Walking Through a Minibinder for a Cupin Domain-Containing Protein, One Mutant at a Time

The target is a cupin domain-containing protein from the Terrabacteria group, and the binder is a minibinder of 87 residues.

Target sequence: MPRTRLVQKEGSVQIKIVDLKAMAGQKARMRQVLMNTPKFHTWLNVYEPGQEDEMHCHNADQTFYLVAGECTMRFPDGTQAVMQPGQIALMPGGQFYQLANVTQEKVVLLGARTLSQEKSLKIDYETRKPIFYGDEKADRPEPTGTRILV

Starting binder sequence: MEEELKEALEEMRKLLKRAKKSDDEKVDEELQREIKRVYQDFRKEYFASGYGDDDLEELYSDAYNVADEFHDLIRKKRRRRRRRRRR

Structure prediction before any mutation:
């Protein structure tokens, strides 16, 4: 998979190019980090049929762009939204959600979040605490938006 | 160090495999403490190396997925144990 960057001094952001189509064709499942800077990171998620997350939120705003398949987003109040390829969604920091693939085709989703991978937390809905790492004092931010964009 | 990260990832995979075979709550609790320690040390070493190394990013992505799967497994077991105690 082609990745190109210019080597820079400490603290510099590298120019990087990633071929999502090539990566999606090779991944069987999961999360793969694509780009990580001090200010944000991007990753690729692949969900096989029937795979779903646990309900969680993050300490920063993020977007999801659906590359392939049909992705279901579930929320604590029991409501759902469905994404189709070519759609992009904003998931505010602090908003609990669960991504799920309830179809028979692979879901391929590009994510971006407004913190580095190191500073980004995954906060469990049931415990309301960071999962496996992070300061127990880390605050869940208030959601920056409450509507679902379609 | 790439080799140290590879060794830690393999240890995390072994711990997940043991957790998949276990039905003993005390064993699961010990495994969880152990994988948490290994993963936290992995993260400290990985993030100390900075950004932009493709091979290390792949190792980190793998470790993240193992940790997430372990967490999910332990939650499912706790739900199952609660149901058994109420029967």
């Amino acid at each position: 998979m082609p990745r190109t960057r210019l080597v820079q001094k400490e603290g510099s952001v590298q120019i990087k190019i990633v071929d999502l189509k090539a990566m999606a064709g090779q991944k069987a499942r999961m999360r793969q980090v694509l780009m990580n800077t001090p200010k944000f990171h991007t990753w690729l998620n692949v969900y096989e049929p029937g795979q779903e997350d646990e309900m969680h939120c993050h300490n920063a705003d993020q977007t999801f762009y659906l590359v392939a398949g049909e992705c279901t987003m579930r929320f604590p109040d029991g409501t759902q939204a469905v994404m189709q390829p070519g759609q992009i969604a904003l998931m505010p920091g602090g908003q609990f959600y669960q991504l799920a693939n309830v179809t028979q085709e692979k879901v391929v989703l590009l994510g971006a979040r407004t913190l580095s991978q190191e500073k980004s937390l995954k906060i469990d809905y049931e415990t309301r605490k960071p999962i496996f790492y992070g300061d127990e004092k880390a605050d869940r931010p208030e959601p920056t938006g409450t509507r679902i964009l379609v | 160090m790439e080799e140290e990260l590879k060794e830690a990832l393999e240890e995390m995979r072994k711990l997940l495999k043991r957790a998949k075979k276990s039905d003993d709550e005390k064993v699961d609790e010990e495994l969880q403490r152990e994988i948490k320690r290994v993963y936290q040390d992995f993260r400290k070493e990985y993030f100390a190396s900075g950004y932009g190394d493709d091979d290390l990013e792949e190792l980190y992505s793998d470790a993240y997925n193992v940790a997430d799967e372990f967490h999910d497994l332990i939650r499912k077991k706790r739900r199952r144990r609660r149901r058994r105690r109420r029967r």

The structures and outcomes here are computed, not measured: the effect of each sequence change is inferred from how a structure prediction model rates the interface.

The first mutant carries two mutations in the binder, R43Y in its second helix and R79G in its third. Together they are predicted to impair binding severely, so the starting design remains the best design so far. In that design, R43 hydrogen-bonds to the backbone of the target's E118 and packs on Y133, while R79 forms salt bridges with the target's E54 and E126. The model finds no reliable placement for the mutant, so its new contacts cannot be read. A likely reason for the drop is the removal of two positive charges, at least one of which faces acidic target residues, but the pair cannot be separated.

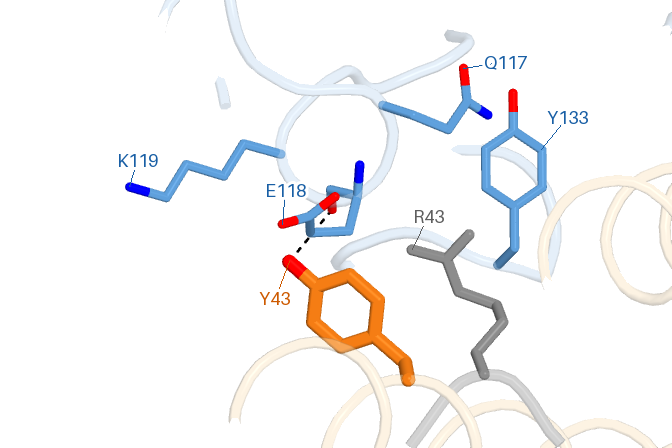
Close-up of R43Y near the target's Q117, E118, K119 and Y133, with the old side chain gray, the new one orange and the target's residues blue. The close-ups each come from a single predicted structure, whose polar contacts are dashed; the discussion ignores those that don't recur across predictions.

The next mutant combines E45I in the second helix with Y60F in the third. It is predicted to bind about as well as the best design so far, which is kept. E45 has no lasting contact with the target, and neither does I45. Y60 packs on the target's V33 and Q117 and also hydrogen-bonds to Q117; F60 keeps the packing but, having no hydroxyl, gives up the hydrogen bond. The ring contact probably matters more here than that one bond, though a small effect of E45I could be hiding a small cost.

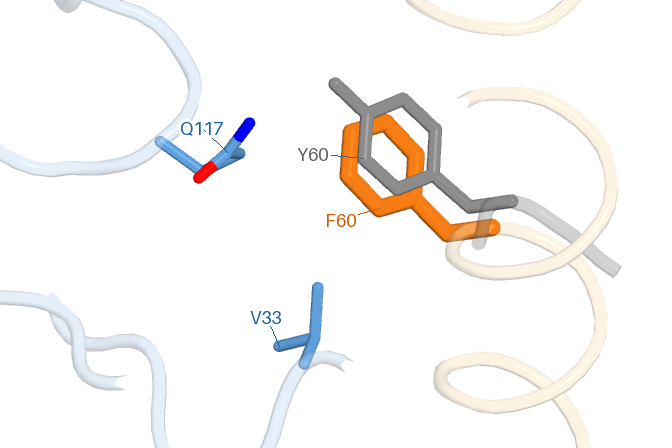
Close-up of Y60F beside the target's V33 and Q117.

F47H, near the end of the second helix, is now paired with E57Y in the third. This mutant is a far poorer predicted binder, and neither mutation is kept. Before the change, F47 packs on the target's Q117 and E118, and E57 forms a salt bridge with K16. Afterward the model gives no pose worth trusting. Tyrosine cannot supply the negative charge that E57 offers to K16, which may be part of the trouble, but the share owed to F47H is unknown.

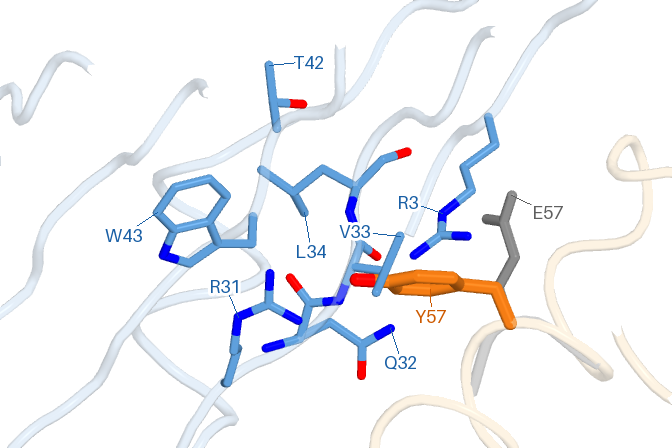
Close-up of E57Y, laid onto the earlier design's pose, with the target's R3, R31, Q32, V33, L34, T42 and W43.

D54E is a single mutation in the third helix that lengthens an acidic side chain by one carbon. Predicted binding is about the same, so D54 stays. D54 forms a salt bridge with the target's K16, whereas E54 forms one with the target's R3 instead. Elsewhere, the binder's E58 and D62 begin to pack on the target's R29, and Y39 no longer packs on Y133. Since the negative charge is retained and finds another basic partner, a near-neutral result is reasonable.

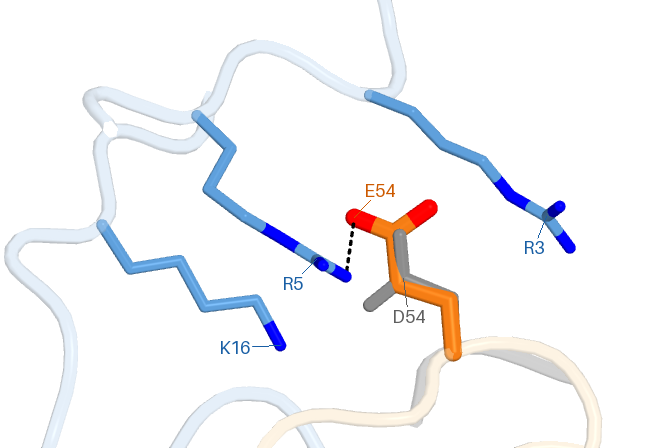
Close-up of D54E with the target's R3, R5 and K16.

Another mutant joins F47Y in the second helix to E58G in the third. It is predicted to impair binding, and the best design so far does not change. Y47 still packs on the target's Q117 and E118 and even adds a hydrogen bond to the backbone of E118. E58 has only a marginal contact with the target's Q32, and G58 has none. More telling may be the losses around the target's F132, where K36 and H71 stop packing and Q40 drops its hydrogen bond to the backbone. Why these mutations would disturb that region is not clear from the contacts.

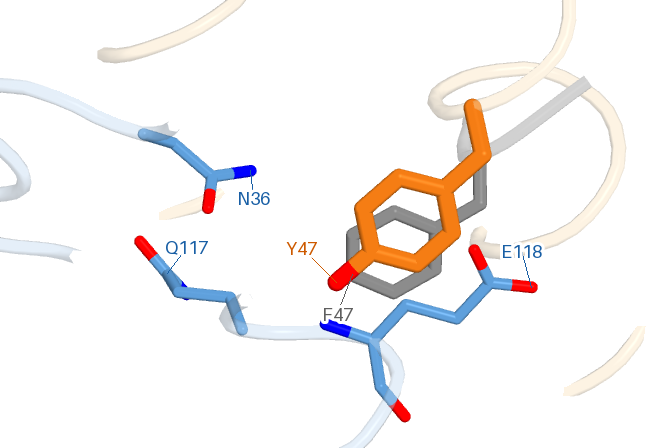
Close-up of F47Y with the target's N36, Q117 and E118.

Y39F in the second helix and H71Y in the third are made together. This mutant is a better predicted binder, and it becomes the best design so far. Y39 packs on the target's F132 and Y133; F39 keeps only the Y133 contact. H71 packs on I131 and F132, while Y71 holds both, reaches E54 and D124 as well, and hydrogen-bonds to D124. The larger aromatic side chain at 71, with its polar hydroxyl, plausibly accounts for much of the gain, but Y39F has not been tested apart from it.

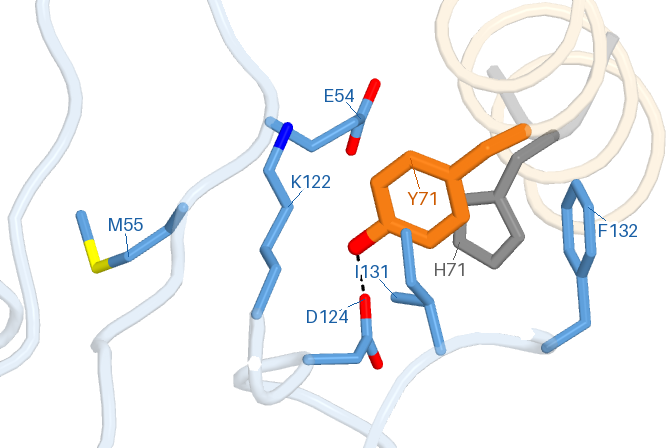
Close-up of H71Y with the target's E54, M55, K122, D124, I131 and F132.

F47L replaces an aromatic side chain in the second helix with a smaller aliphatic one. On its own, the mutation is predicted to impair binding, and F47 is retained. F47 packs on the target's Q117 and E118, but L47 reaches only E118. The modelled pose also shifts: Y60 no longer packs on V33, and Y64 loses its hydrogen bond to R31, although Y46 gains one to N36. Leucine's smaller size probably leaves this patch less well covered.

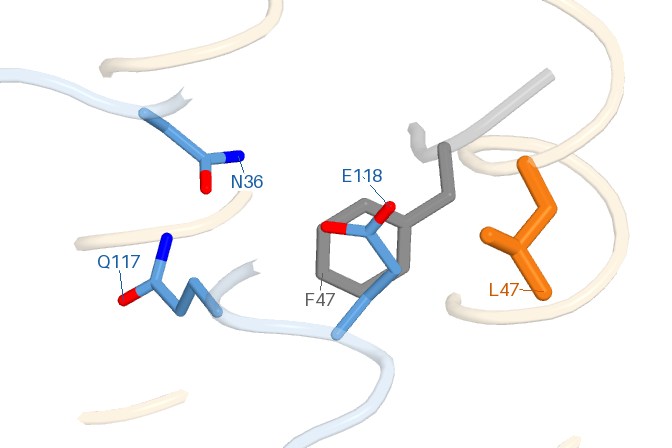
Close-up of F47L with the target's N36, Q117 and E118.

Two mutations in the third helix come next, D62W and R79H. The mutant is a poorer predicted binder and is set aside. D62 forms a salt bridge with the target's R29, which W62 replaces with packing on M30. R79 forms a salt bridge with E54, and H79 has a hydrogen bond to E126 instead. The binder's R75 also loses its salt bridge with D124. The likely problem is that charged pairs are given up for contacts that do not make up for them, but the two mutations cannot be judged individually.

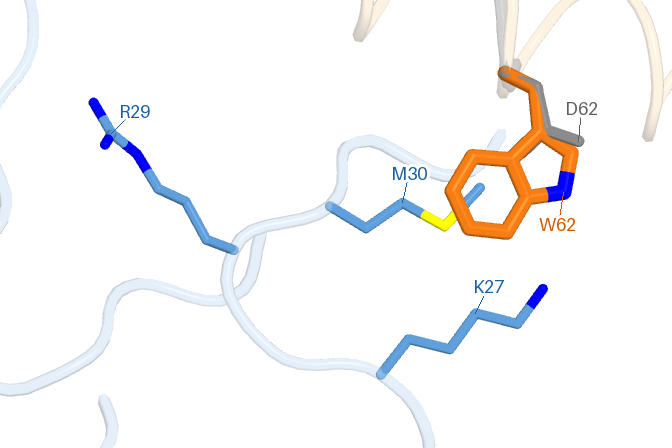
Close-up of D62W with the target's K27, R29 and M30.

F47L returns, this time accompanied by E58M in the third helix. Binding is again predicted to be impaired, and the best design so far stands. As before, L47 packs on the target's E118 but not on Q117. E58 has slight contacts with R29 and Q32, and M58 keeps only the one with R29. Nearby, E57 loses its salt bridge with K16. F47L is already unfavorable alone, so the result needs no special penalty from E58M; what can be said is that methionine does not rescue it.

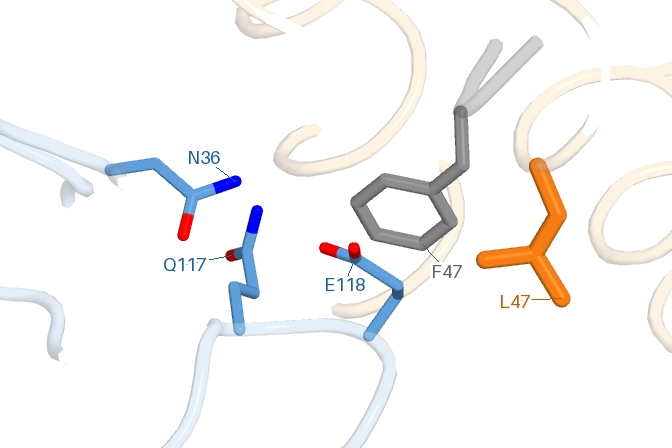
Close-up of F47L, here made together with E58M, with the target's N36, Q117 and E118.

F47Y is now tried by itself, adding a single hydroxyl to the ring in the second helix. The mutant is a poorer predicted binder, and phenylalanine stays at 47. This is despite contacts that look at least as good on paper: Y47 packs on the target's Q117 and E118, just as F47 does, and gains a hydrogen bond to the backbone of E118. The contacts therefore do not explain the result. The useful lesson is that an extra hydrogen bond does not guarantee a better prediction.

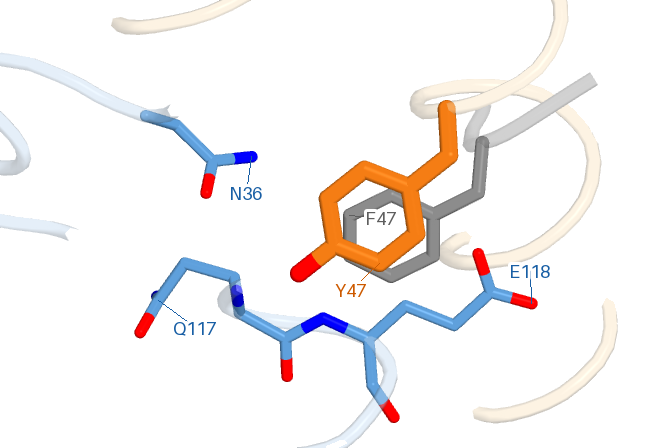
Close-up of F47Y as a single mutation, with the target's N36, Q117 and E118.

N65Q, in the third helix, keeps the amide group but extends the side chain by one carbon. It is predicted to impair binding, so N65 remains. N65 packs on the target's R31 and hydrogen-bonds to its backbone. Q65 has neither contact, only slight ones with R29 and M30, and the neighboring Y64 also loses its hydrogen bond to R31. The chemistry of the two side chains is alike, so the added length is the probable cause.

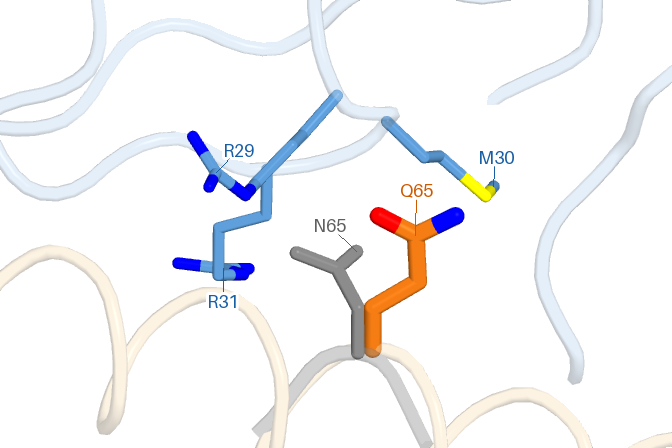
Close-up of N65Q with the target's R29, M30 and R31.

F47K in the second helix is combined with R75S in the third. The mutant is predicted to bind about as well as the best design so far, which is kept. K47 packs on the target's E118 but loses Q117. R75 forms salt bridges with E54, D124 and E126, and S75, small and uncharged, is left with packing on E54 alone. So many lost contacts would suggest a poorer result, and those listed do not explain why there is none. The two mutations may offset each other, but this pairing cannot show it.

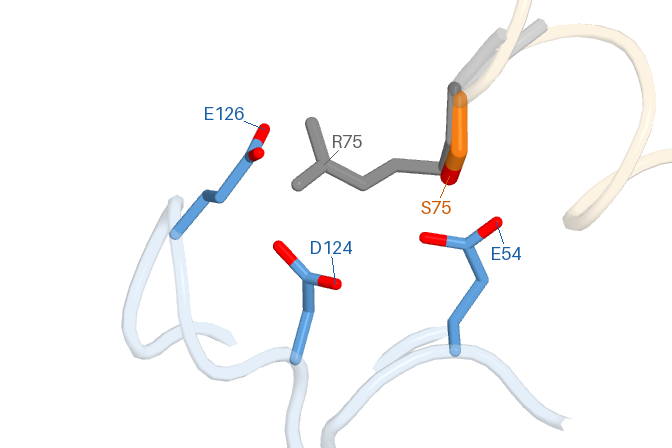
Close-up of R75S with the target's E54, D124 and E126.

The third helix next receives D54V and S61A. This mutant is a far poorer predicted binder and is not carried forward. D54's salt bridge with the target's K16 gives way to packing between V54 and L6. S61 packs on Q32 and hydrogen-bonds to the backbone of V33, while A61 has only slight contacts with R31 and Q32. Both mutations remove polar groups that were in use, a plausible reason for the drop. D54E kept the charge at 54 and cost little, but how much of the present loss comes from D54V is not known.

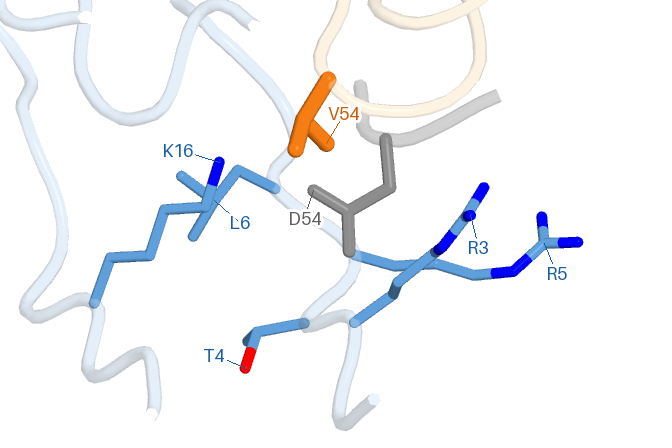
Close-up of D54V with the target's R3, T4, R5, L6 and K16.

F39T exchanges an aromatic ring in the second helix for a small polar side chain. The single mutation is predicted to impair binding, and F39 is kept. F39 packs on the target's Y133, but T39 has just a slight contact with F132. K36, on the same helix, also stops packing on F132, although Y64 starts to do so. Threonine is probably too small to replace the ring beside these aromatic target residues.

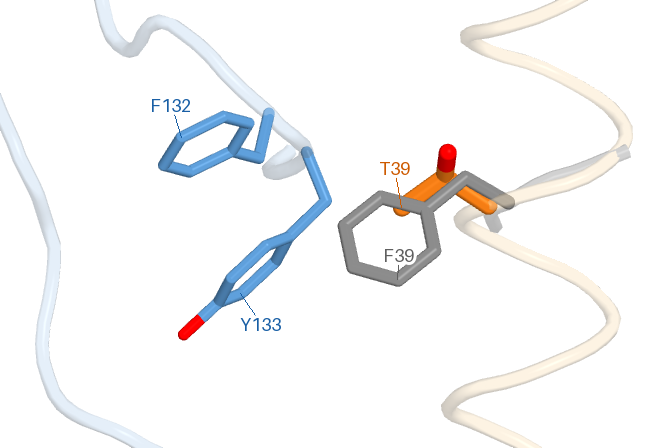
Close-up of F39T with the target's F132 and Y133.

S61W and Y64L, both in the third helix, are introduced together. Binding is predicted to be impaired severely, and the best design so far is unchanged. S61 packs on the target's Q32 and hydrogen-bonds to the backbone of V33; Y64 packs on and hydrogen-bonds to both R31 and Y133. The mutant has no dependable modelled pose to compare. Tryptophan is much larger than serine and may not fit, while leucine cannot make tyrosine's hydrogen bonds, but the blame cannot be divided between them.

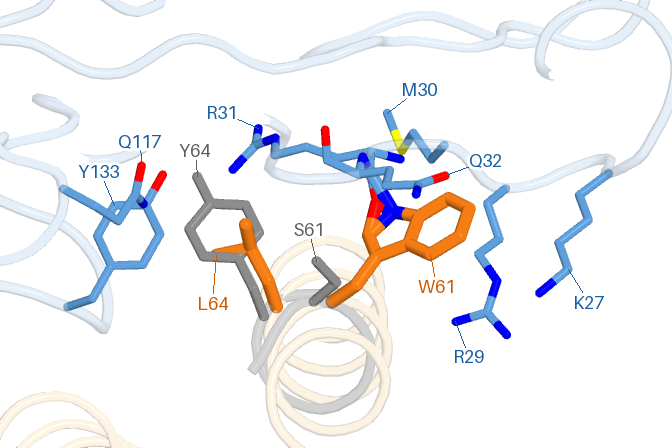
Close-up of S61W and Y64L with the target's K27, R29, M30, R31, Q32, Q117 and Y133.

R75K, in the third helix, swaps one positively charged side chain for another. The mutant is a better predicted binder and becomes the best design so far. R75 forms salt bridges with the target's E54, D124 and E126. K75 keeps those with D124 and E126 and packs on E54. S61 gains a hydrogen bond to Q32, while Y64 loses the one to R31. The retained charge suits this acidic patch, but the contacts do not show why lysine should be preferred to arginine.

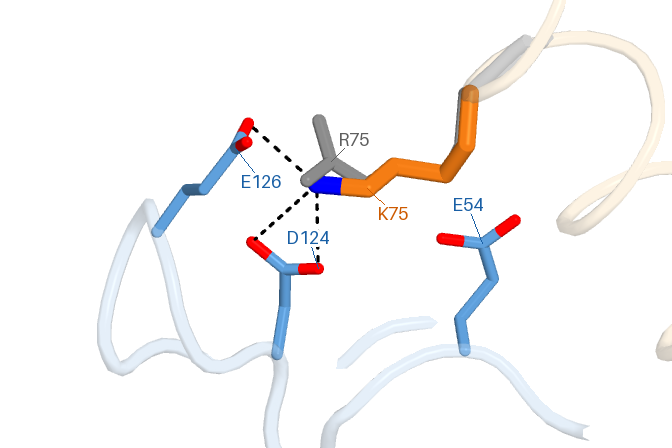
Close-up of R75K with the target's E54, D124 and E126.

E58D and A67G both fall in the third helix, the first shortening an acidic side chain and the second removing a methyl group. Together they make a better predicted binder, and this mutant becomes the best design so far. E58 packs on the target's R29 and forms a salt bridge with it; D58 instead forms a salt bridge with R3 and a hydrogen bond to Q32. A67 packs on F132, whereas G67 has little contact there, and Y71 also stops packing on F132. The new polar contacts at 58 may outweigh the lost packing, but neither mutation is tested alone.

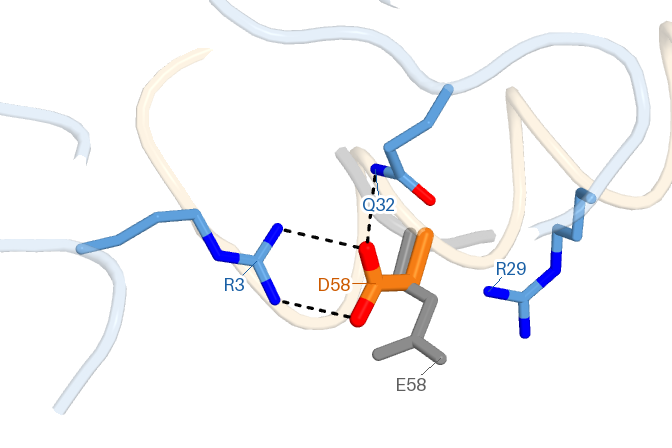
Close-up of E58D with the target's R3, R29 and Q32.

That last mutant is the best design overall, and it is predicted to bind far better than the starting design. It carries Y39F, E58D, A67G, H71Y and R75K.

Final binder sequence: MEEELKEALEEMRKLLKRAKKSDDEKVDEELQREIKRVFQDFRKEYFASGYGDDDLEDLYSDAYNVGDEFYDLIKKKRRRRRRRRRR

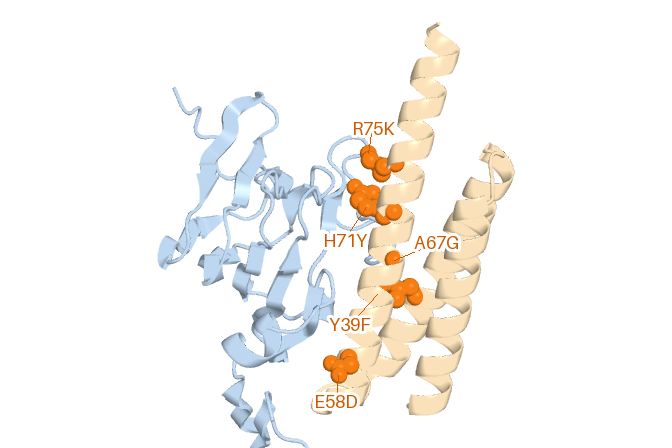
The whole final complex, with the target pale blue, the binder pale orange and the side chains that differ from the start shown as orange spheres.

Taken together, the predictions favor a binder that matches two kinds of surface on this target: charged patches and a small aromatic one. Toward the target's basic residues R3, R5, K16 and R29, the binder wants acidic side chains at 54, 57, 58 and 62. At 54, aspartate and glutamate are predicted to do about equally well. Replacing the acids at 54, 57 or 62 with uncharged residues appears only in poorer mutants, though always alongside a second mutation. At 58, aspartate arrives with the better result, but A67G comes with it.

Toward the acidic E54, D124 and E126, the binder wants positive charge at 75 and 79. Lysine is favored over arginine at 75. Losing the charge at 79 occurs only in poorer mutants, again never alone. Tyrosine at 71 suits the same area, where it packs and hydrogen-bonds to D124.

Near F132 and Y133, an aromatic side chain is favored at 39, and threonine is a poor substitute. At 47, phenylalanine is the safest choice: leucine and tyrosine are each predicted to be worse alone, and lysine breaks even only alongside R75S. Position 60 needs its ring more than its hydroxyl, as far as a paired mutant can tell.

Along the target's R31, Q32 and V33, the fit looks tight and specific. Asparagine is favored over the longer glutamine at 65, and serine at 61 is best left alone, since both alanine and tryptophan appear there only in much poorer mutants, each with a partner mutation. What to avoid, then, is giving up a matched charge, shrinking an aromatic contact, or lengthening a side chain that already fits, and also assuming that one more hydrogen bond must help.